Biochemist: A tryptophan sits exposed near the tail end of this target, and a binder has to decide what to do with it. The target is aspartate 1-decarboxylase from Planctomycetota, an enzyme that makes beta-alanine from aspartate. Its sequence is: MHLRLLKSKLHKATVTETVLDYHGSVTIDEDLMEAVGLLASEVVTIANLSTGQRAETYVIRGQRGSGIIGLNGAVARLAEPGDRIIVFSYAFLTPDEVASHQPRVAILDEHNAVVERWEEPSVS
The binder is an 86-residue minibinder of four helices, and it starts as: GKDADISRETFKEFLRYAKQYTYALMHGLPKDIRERFRREFFEFAKKHGMSERAVRFVFNMAMAMLMGVPLTAEEVYEMFQEVFNQ

Predicted starting complex, target first:
């Protein structure tokens, strides 16, 4: 049996650009990708906090350190620059794998700087 | 293992603390509320001698339930026993 668990999340990302005439994708600053373990071509869900709309698309790398969060193609219609969104993906895990799984979540400010991360569960 | 010694009733209480904490995380509740719920969850785990693996399992299962995985607390307890009673 495989369970669908949260793998990666960028919480309250600010959309920096929209590019309608391009392949459907989301461009994400590579530093942000690394912060939460997102890979190029990984399918993510985009949820717009301003409108409640959601869509799935795949990740492409943005310039490291730029703070870019770009919505391309059809998903560009979900938002305007300045909108706050959630970007997240799932892992499909066996019950045994759940005991070692660590979801990676970053909370962003309006400039897409990481201001908080979820801490690793610990009893020490 | 010792993790598997937890009773069904105590496990469901552990899961309830985990759901409270994961709810606060997922919905971005105020930091002081999130820290209080985190502390309550980890203190419960320490009180009952739960390993780091058990804490991760229960935390992740609580999050999965909140994200819409259709599991009951009884089913989560049964999975816990399968994983930790080996």
């Amino acid at each position: 049996m495989h369970l669908r668990l949260l793998k990666s999340k960028l919480h309250k990302a600010t959309v920096t650009e929209t590019v309608l005439d391009y392949h459907g994708s989301v461009t994400i600053d590579e530093d942000l990708m690394e912060a939460v373990g997102l890979l190029a071509s990984e399918v993510v869900t985009i949820a717009n906090l301003s409108t409640g709309q959601r869509a799935e698309t795949y990740v492409i790398r943005g310039q490291r350190g730029s703070g870019i969060i770009g919505l391309n193609g059809a998903v560009a219609r979900l938002a305007e620059p300045g909108d706050r969104i959630i970007v997240f993906s799932y892992a499909f895990l066996t019950p045994d794998e759940v005991a070692s799984h660590q979801p990676r979540v970053a909370i962003l400010d309006e400039h897409n700087a990481v201001v908080e991360r979820w801490e690793e569960p610990s009893v020490s | 293992g010792k993790d598997a010694d937890i009773s069904r009733e105590t496990f469901k209480e552990f899961l309830r603390y985990a759901k409270q904490y994961t709810y606060a995380l997922m919905h971005g509740l105020p930091k002081d509320i999130r820290e209080r719920f985190r502390r309550e969850f980890f203190e419960f785990a320490k009180k009952h001698g739960m390993s780091e693996r058990a804490v991760r399992f229960v935390f992740n299962m609580a999050m999965a339930m909140l994200m819409g995985v259709p599991l009951t607390a009884e089913e989560v307890y049964e999975m816990f026993q399968e994983v930790f009673n080996q």

Structural biologist: The tryptophan is the target's W118. In the starting model, the binder's L25 and M26 on helix 1 and F59 and M63 on helix 3 pack on it. Helix 3 also crosses a greasy patch made by the target's L3, L5, L6 and V98. Around these lie acidic target residues, E116, E119 and E120, which face the binder's R34, R38 and R56. Keep in mind that the structures and the verdicts on binding are all computed; none of them is measured.

Biochemist: Start in the middle of helix 3. The binder's N60 packs on the target's L5, V98 and H101, and its side chain hydrogen-bonds to the backbone of V98 and H101. Sort N60H into one of three bins: stronger binder, weaker binder, or no change.

Structural biologist: Weaker binder, by a wide margin, in the predictions. The model no longer settles on a confident placement, so there are no new contacts to read. Histidine is polar too, but it is bulkier, and it may not fit where asparagine does. The parent sequence stays as it is.

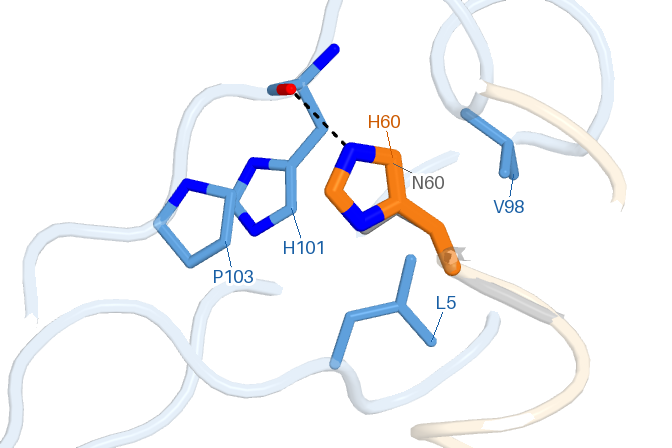
Close-up of N60H near the target's L5, V98, H101 and P103, with the old side chain in gray, the new one in orange and the target's residues in blue. Only one of the repeated predictions is pictured each time, with dashes for its possible hydrogen bonds; the text follows the consensus of the predictions, so the two can differ.

Biochemist: Next is V69L, in the loop after helix 3. V69 only skims the target's L3 and R4. Is the mutant better, worse, or the same as the parent sequence for binding?

Structural biologist: Better, as predicted, and V69L is now in the parent sequence. L69 packs properly on L3, and the binder's M79 picks up the target's P95. The likely reason is size: leucine is a little longer than valine and offers L3 more greasy surface.

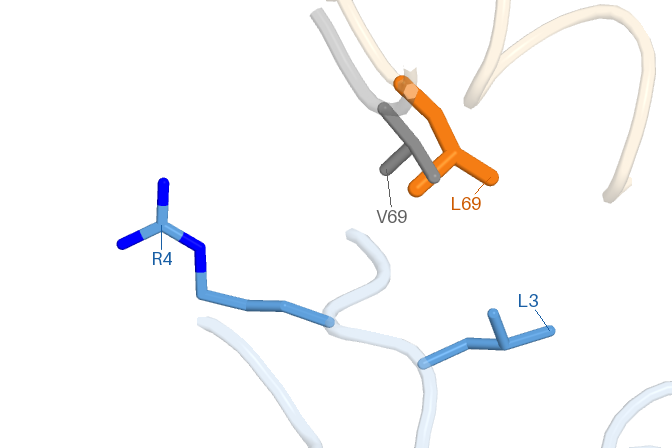
Close-up of V69L beside the target's L3 and R4.

Biochemist: Now a double mutant, L25I+M61E. L25 packs on W118 from helix 1, while M61, on helix 3, packs on the target's L3 and V98. Will the pair let the binder engage the target more strongly?

Structural biologist: No, far less strongly, by prediction. Confidence in the binding pose is lost, so neither new side chain can be assigned contacts. I suspect the negative charge placed against L3 and V98, but the pair doesn't separate the two mutations. The parent sequence is unchanged.

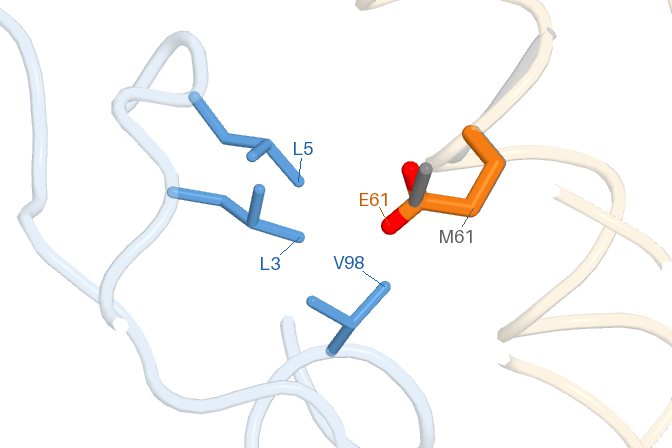
Close-up of M61E, laid onto the earlier design's pose, near the target's L3, L5 and V98.

Biochemist: Then take position 61 alone, with M61L. The methionine still packs on L3 and V98. Stronger binder, weaker binder, or no change?

Structural biologist: No change to speak of, in the predictions, so the parent sequence keeps its methionine. L61 holds on to V98 but loses L3. Both side chains are greasy and of similar size, which probably explains the near tie.

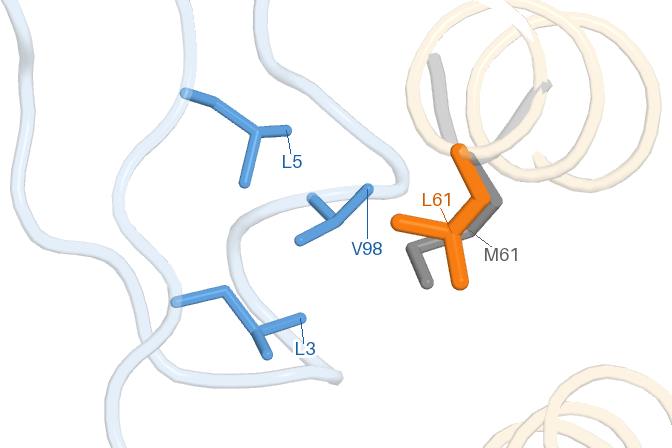
Close-up of M61L near the target's L3, L5 and V98.

Biochemist: E52L+R53Q changes two neighbors at the start of helix 3. E52 just grazes the target's P121 and V123, and R53 packs on A99. Is this mutant better, worse, or the same?

Structural biologist: Worse, according to the model, and it is not carried forward. L52 grazes the same two residues as before, while Q53 now makes only light contact with A99. Glutamine is shorter than arginine and uncharged, so the weaker hold at 53 may matter, though the mutations are not tested apart.

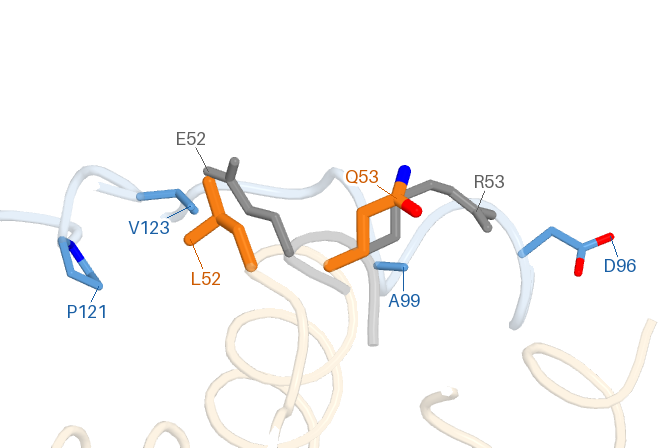
Close-up of E52L+R53Q near the target's D96, A99, P121 and V123.

Biochemist: L25I returns, this time with V83T. L25 packs on W118, and V83, on helix 4, packs on the target's P95 and D96. Will L25I+V83T strengthen the engagement?

Structural biologist: No, the predicted binding is much weaker, and the parent sequence stands. I25 still packs on W118, but T83 merely brushes P95. Elsewhere M26 loses W118, F42 loses S122 and M63 loses P103. In return, M26 gains a hydrogen bond from its backbone to K9, and M67 reaches F88. Threonine is more polar than valine, which may suit P95 less well, but the share of each mutation is unknown.

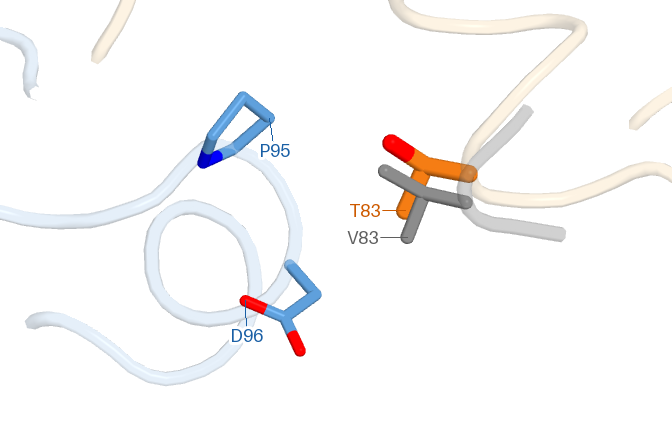
Close-up of V83T near the target's P95 and D96.

Biochemist: Back to position 61, with the opposite charge. M61 packs on L3 and V98 as before. Which bin for M61R?

Structural biologist: Weaker binder, and by a large predicted margin. Again the model gives no trustworthy pose. This mutation stands alone, so the loss belongs to it. A charged side chain is probably costly to bury against L3 and V98, whichever sign it carries. The methionine remains in the parent sequence.

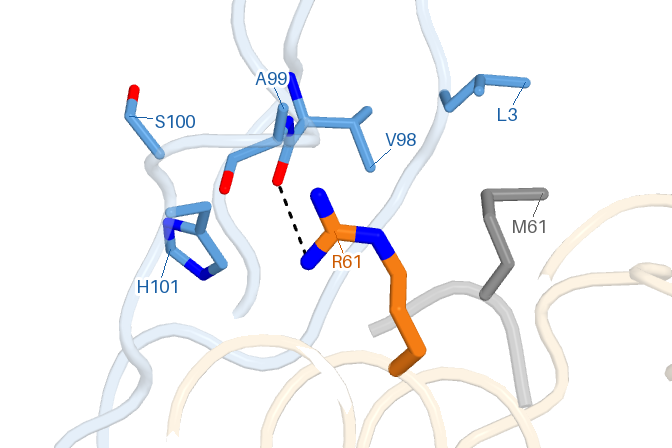
Close-up of M61R near the target's L3, V98, A99, S100 and H101.

Biochemist: On helix 4, M79 packs on the target's L3 and P95. Is the M79N mutant better, worse, or the same as the parent sequence?

Structural biologist: Worse, the model predicts, so M79 stays. N79 makes only faint contact with M1 and P95, and L3 is lost. Asparagine is shorter and polar, a poor match for greasy neighbors.

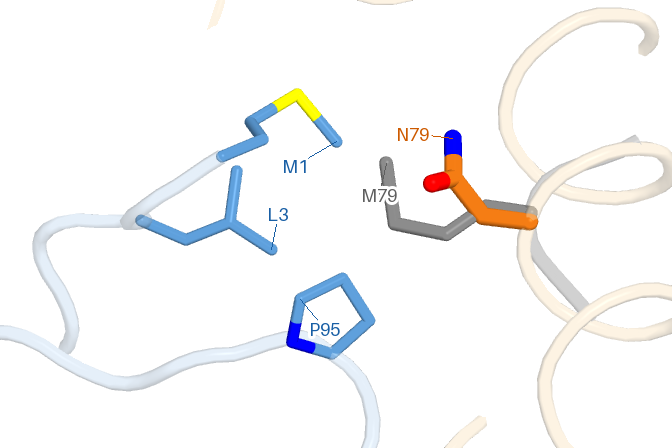
Close-up of M79N near the target's M1, L3 and P95.

Biochemist: G28E+F42V pairs a loop residue with one on helix 2. G28, between helices 1 and 2, has no steady contact with the target. F42 packs on P121 and S122. Does the binder engage more strongly?

Structural biologist: Yes, more strongly, in the predictions, and both mutations enter the parent sequence. E28 forms a salt bridge with the target's K12 and a hydrogen bond with H11. V42 keeps P121 and S122 and adds V123. Y21 now packs on P121 and hydrogen-bonds to the backbone of E119, and R38 packs on E119. On the debit side, A64 loses L5 and M67 loses L6. An acid facing a lysine is an attractive explanation, but F42V may contribute as well.

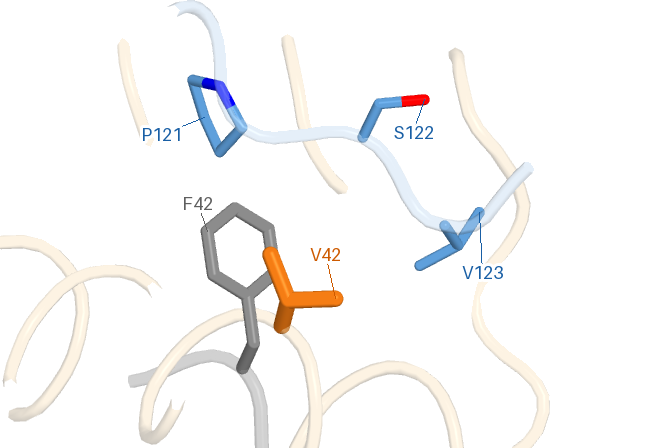
Close-up of F42V near the target's P121, S122 and V123.

Biochemist: That new Y21 contact is tested at once, in Y21W+N60L. Y21 packs on P121 and bonds to the backbone of E119; N60 packs on V98 and H101 and bonds to the backbone of both. Stronger, weaker, or no change?

Structural biologist: Weaker binder, as modelled, and the parent sequence is kept. W21 still packs on P121 but lacks the hydrogen bond. L60 packs on V98, H101 and P103, also without its hydrogen bonds. R56 gains bonds to the backbone of A99 and H101, and M67 regains L6, while R38, V42 and F57 each lose a packing contact. Leucine cannot hydrogen-bond through its side chain, a plausible part of the cost, but two mutations share the result.

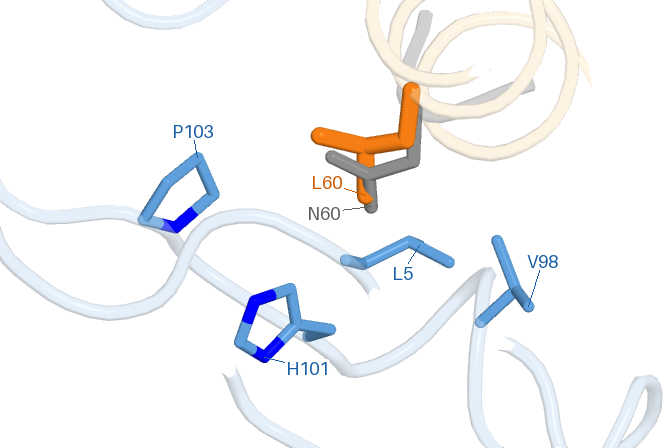
Close-up of N60L near the target's L5, V98, H101 and P103.

Biochemist: K46M+R53Y next. K46, on helix 2, packs on V123. R53 packs on A99 and, in the present parent sequence, forms a salt bridge with the target's D96. Better, worse, or the same?

Structural biologist: Worse, by prediction, and neither mutation is kept. M46 still packs on V123 and Y53 on A99, and M79 gains M1. What disappears is the salt bridge to D96, since tyrosine has no positive charge to offer. That is the likeliest reason, though K46M is not ruled out.

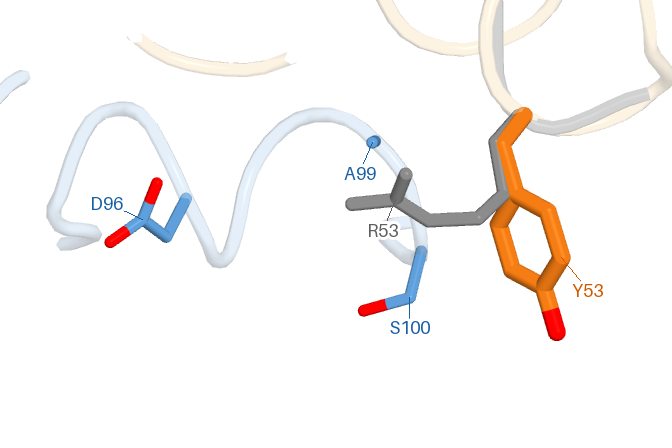
Close-up of R53Y near the target's D96, A99 and S100.

Biochemist: E35, on helix 2, sits near the target's E119, negative beside negative. Will E35L let the binder hold on more strongly?

Structural biologist: No, about as strongly, the predictions say, so E35 stays. L35 just grazes E119, and M79 picks up M1. Removing a like charge could be expected to help, but perhaps the two acids are not close enough for it to matter much.

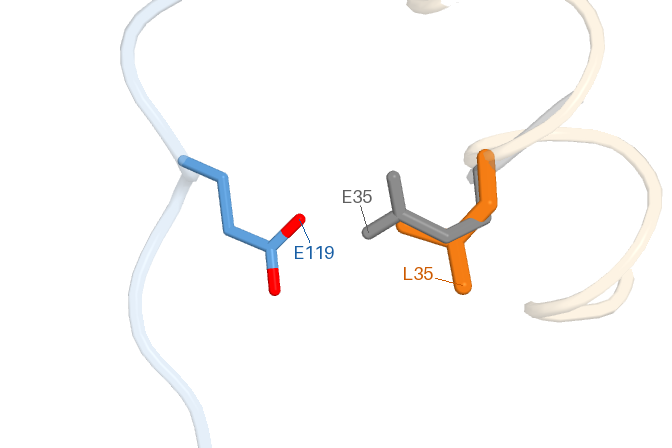
Close-up of E35L near the target's E119.

Biochemist: V42I+F57E joins a small change to a drastic one. V42 packs on P121, S122 and V123, and F57, on helix 3, packs on V98 and A99. Which bin?

Structural biologist: Weaker binder, with a large predicted loss, and the parent sequence stands. I42 keeps all three of its contacts. E57 still packs on V98 and A99 and even hydrogen-bonds to the backbone of A99. Y21 loses both P121 and its bond to E119, and R38 loses its packing on E119, while A64, M67 and M79 gain contacts. The contacts alone don't account for so large a drop; a charge in place of a greasy ring is a reasonable suspect.

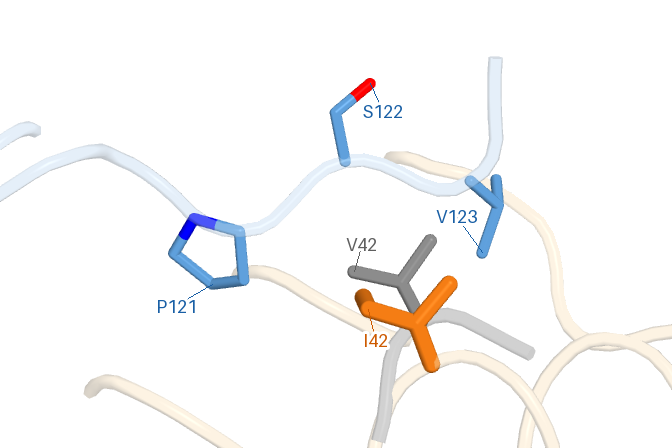
Close-up of V42I near the target's P121, S122 and V123.

Biochemist: N60M+M61I changes neighbors on helix 3. N60 has its packing on V98 and H101 and its bonds to their backbone; M61 packs on L3 and V98. Is this mutant better, worse, or the same?

Structural biologist: Worse, in the model's judgment, and it is dropped. M60 packs widely, on L5, V98, H101 and P103, but the hydrogen bonds are gone. I61 keeps only V98. R38, R56 and M63 each lose a contact too. The extra packing apparently doesn't make up for the lost polar bonds, although M61I may share the blame.

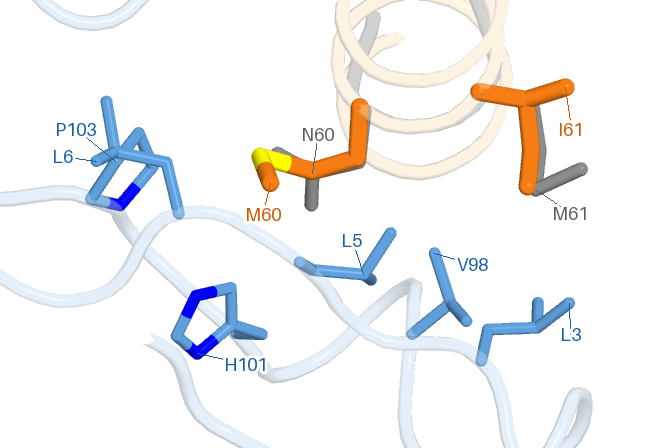
Close-up of N60M+M61I near the target's L3, L5, L6, V98, H101 and P103.

Biochemist: S51Y+N60I puts an aromatic in the loop before helix 3, where S51 only skims V123, and again replaces N60 with its two backbone bonds. Does the binder engage more strongly?

Structural biologist: No, far less strongly, as predicted. No dependable pose comes out, so the new contacts can't be described. Isoleucine can't supply the side-chain hydrogen bonds, which may be the main fault, but S51Y is not isolated. The parent sequence is unchanged.

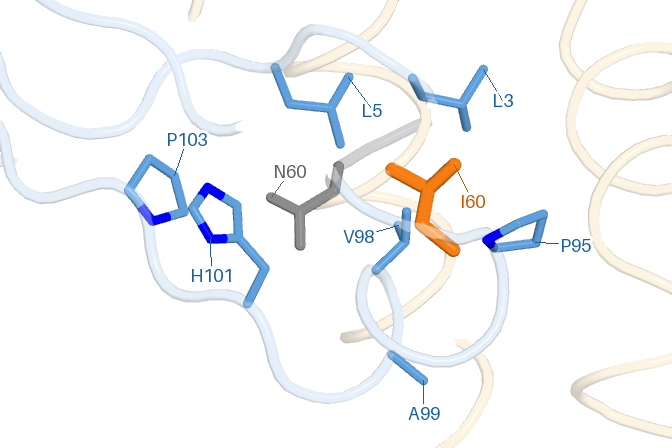
Close-up of N60I, laid onto the earlier design's pose, near the target's L3, L5, P95, V98, A99, H101 and P103.

Biochemist: F59, on helix 3, packs on P121 in the current parent sequence. Sort F59V: stronger, weaker, or no change?

Structural biologist: No change, or close to it, in the predictions, and F59 is retained. V59 is smaller and only grazes P121, and V42 loses P121 as well. Why this costs so little isn't clear from the contacts.

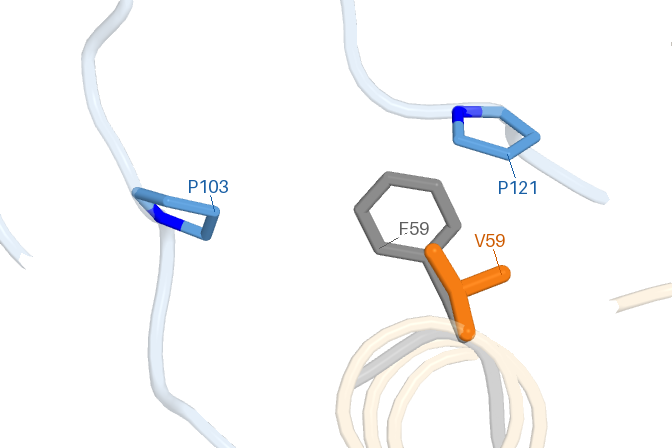
Close-up of F59V near the target's P103 and P121.

Biochemist: A64G+M79L spans helices 3 and 4. A64 barely meets L5, and M79 packs on L3 and P95. Is the mutant better, worse, or the same?

Structural biologist: Better, by prediction, and both mutations join the parent sequence. G64 meets L5 as lightly as before. L79 packs on M1 in place of L3 and P95. R56 gains H101 and M67 gains L6, while R38 gives up its packing on E119. Leucine keeps position 79 greasy, which fits, but the contacts don't show which mutation brings the gain.

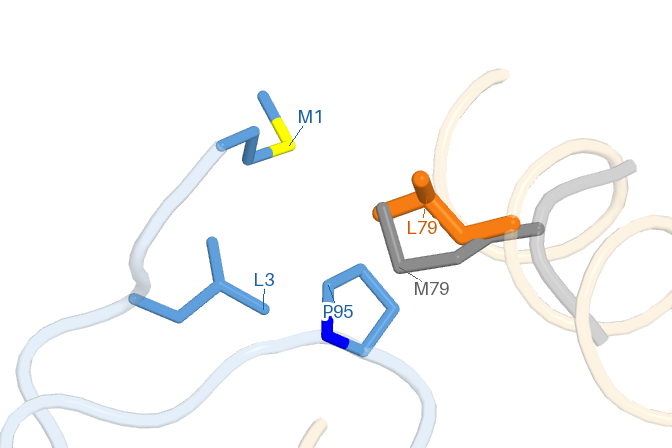
Close-up of M79L near the target's M1, L3 and P95.

Biochemist: So where does that leave the design?

Structural biologist: The best one carries G28E, F42V, A64G, V69L and M79L, and it is predicted to bind far better than the start. Its sequence is: GKDADISRETFKEFLRYAKQYTYALMHELPKDIRERFRREFVEFAKKHGMSERAVRFVFNMAMGMLMGLPLTAEEVYELFQEVFNQ

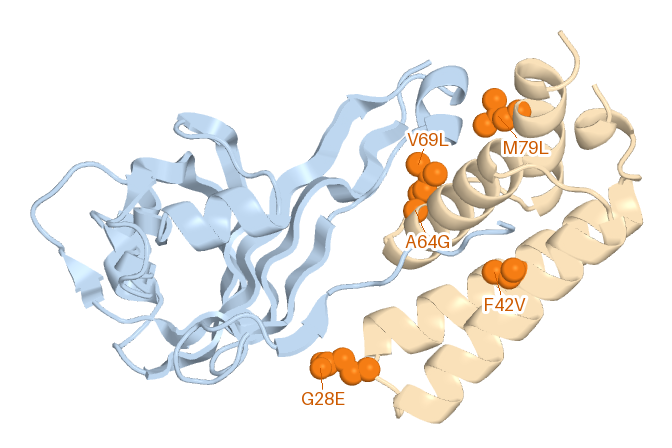
The whole final complex, with the target in pale blue, the binder in pale orange and the side chains that differ from the start as orange spheres.

Biochemist: What does this target want from a binder, then?

Structural biologist: The predictions favor a greasy helix 3 with one polar exception. That exception is N60: histidine alone fares far worse, and leucine, methionine and isoleucine all lose too, though each has a companion mutation. Position 61 should be greasy and uncharged; methionine and leucine are about equal there, and arginine alone is ruinous. F57 probably follows the same rule, with less certainty.

Biochemist: And around that core?

Structural biologist: Leucine at 69 suits L3, the clearest single gain. Position 79 prefers a greasy side chain to asparagine. An acid at 28 can pair with K12, and arginine at 53 looks worth keeping, though the evidence for both comes from double mutants. R34, R38 and R56 match the target's E116, E119 and E120, and L25, M26 and M63 cover W118; those roles are read from the model, with only L25 ever changed, and never alone. Positions 35 and 59 seem more forgiving. Above all, avoid charges against L3 and V98, and don't trade N60's backbone bonds for extra grease.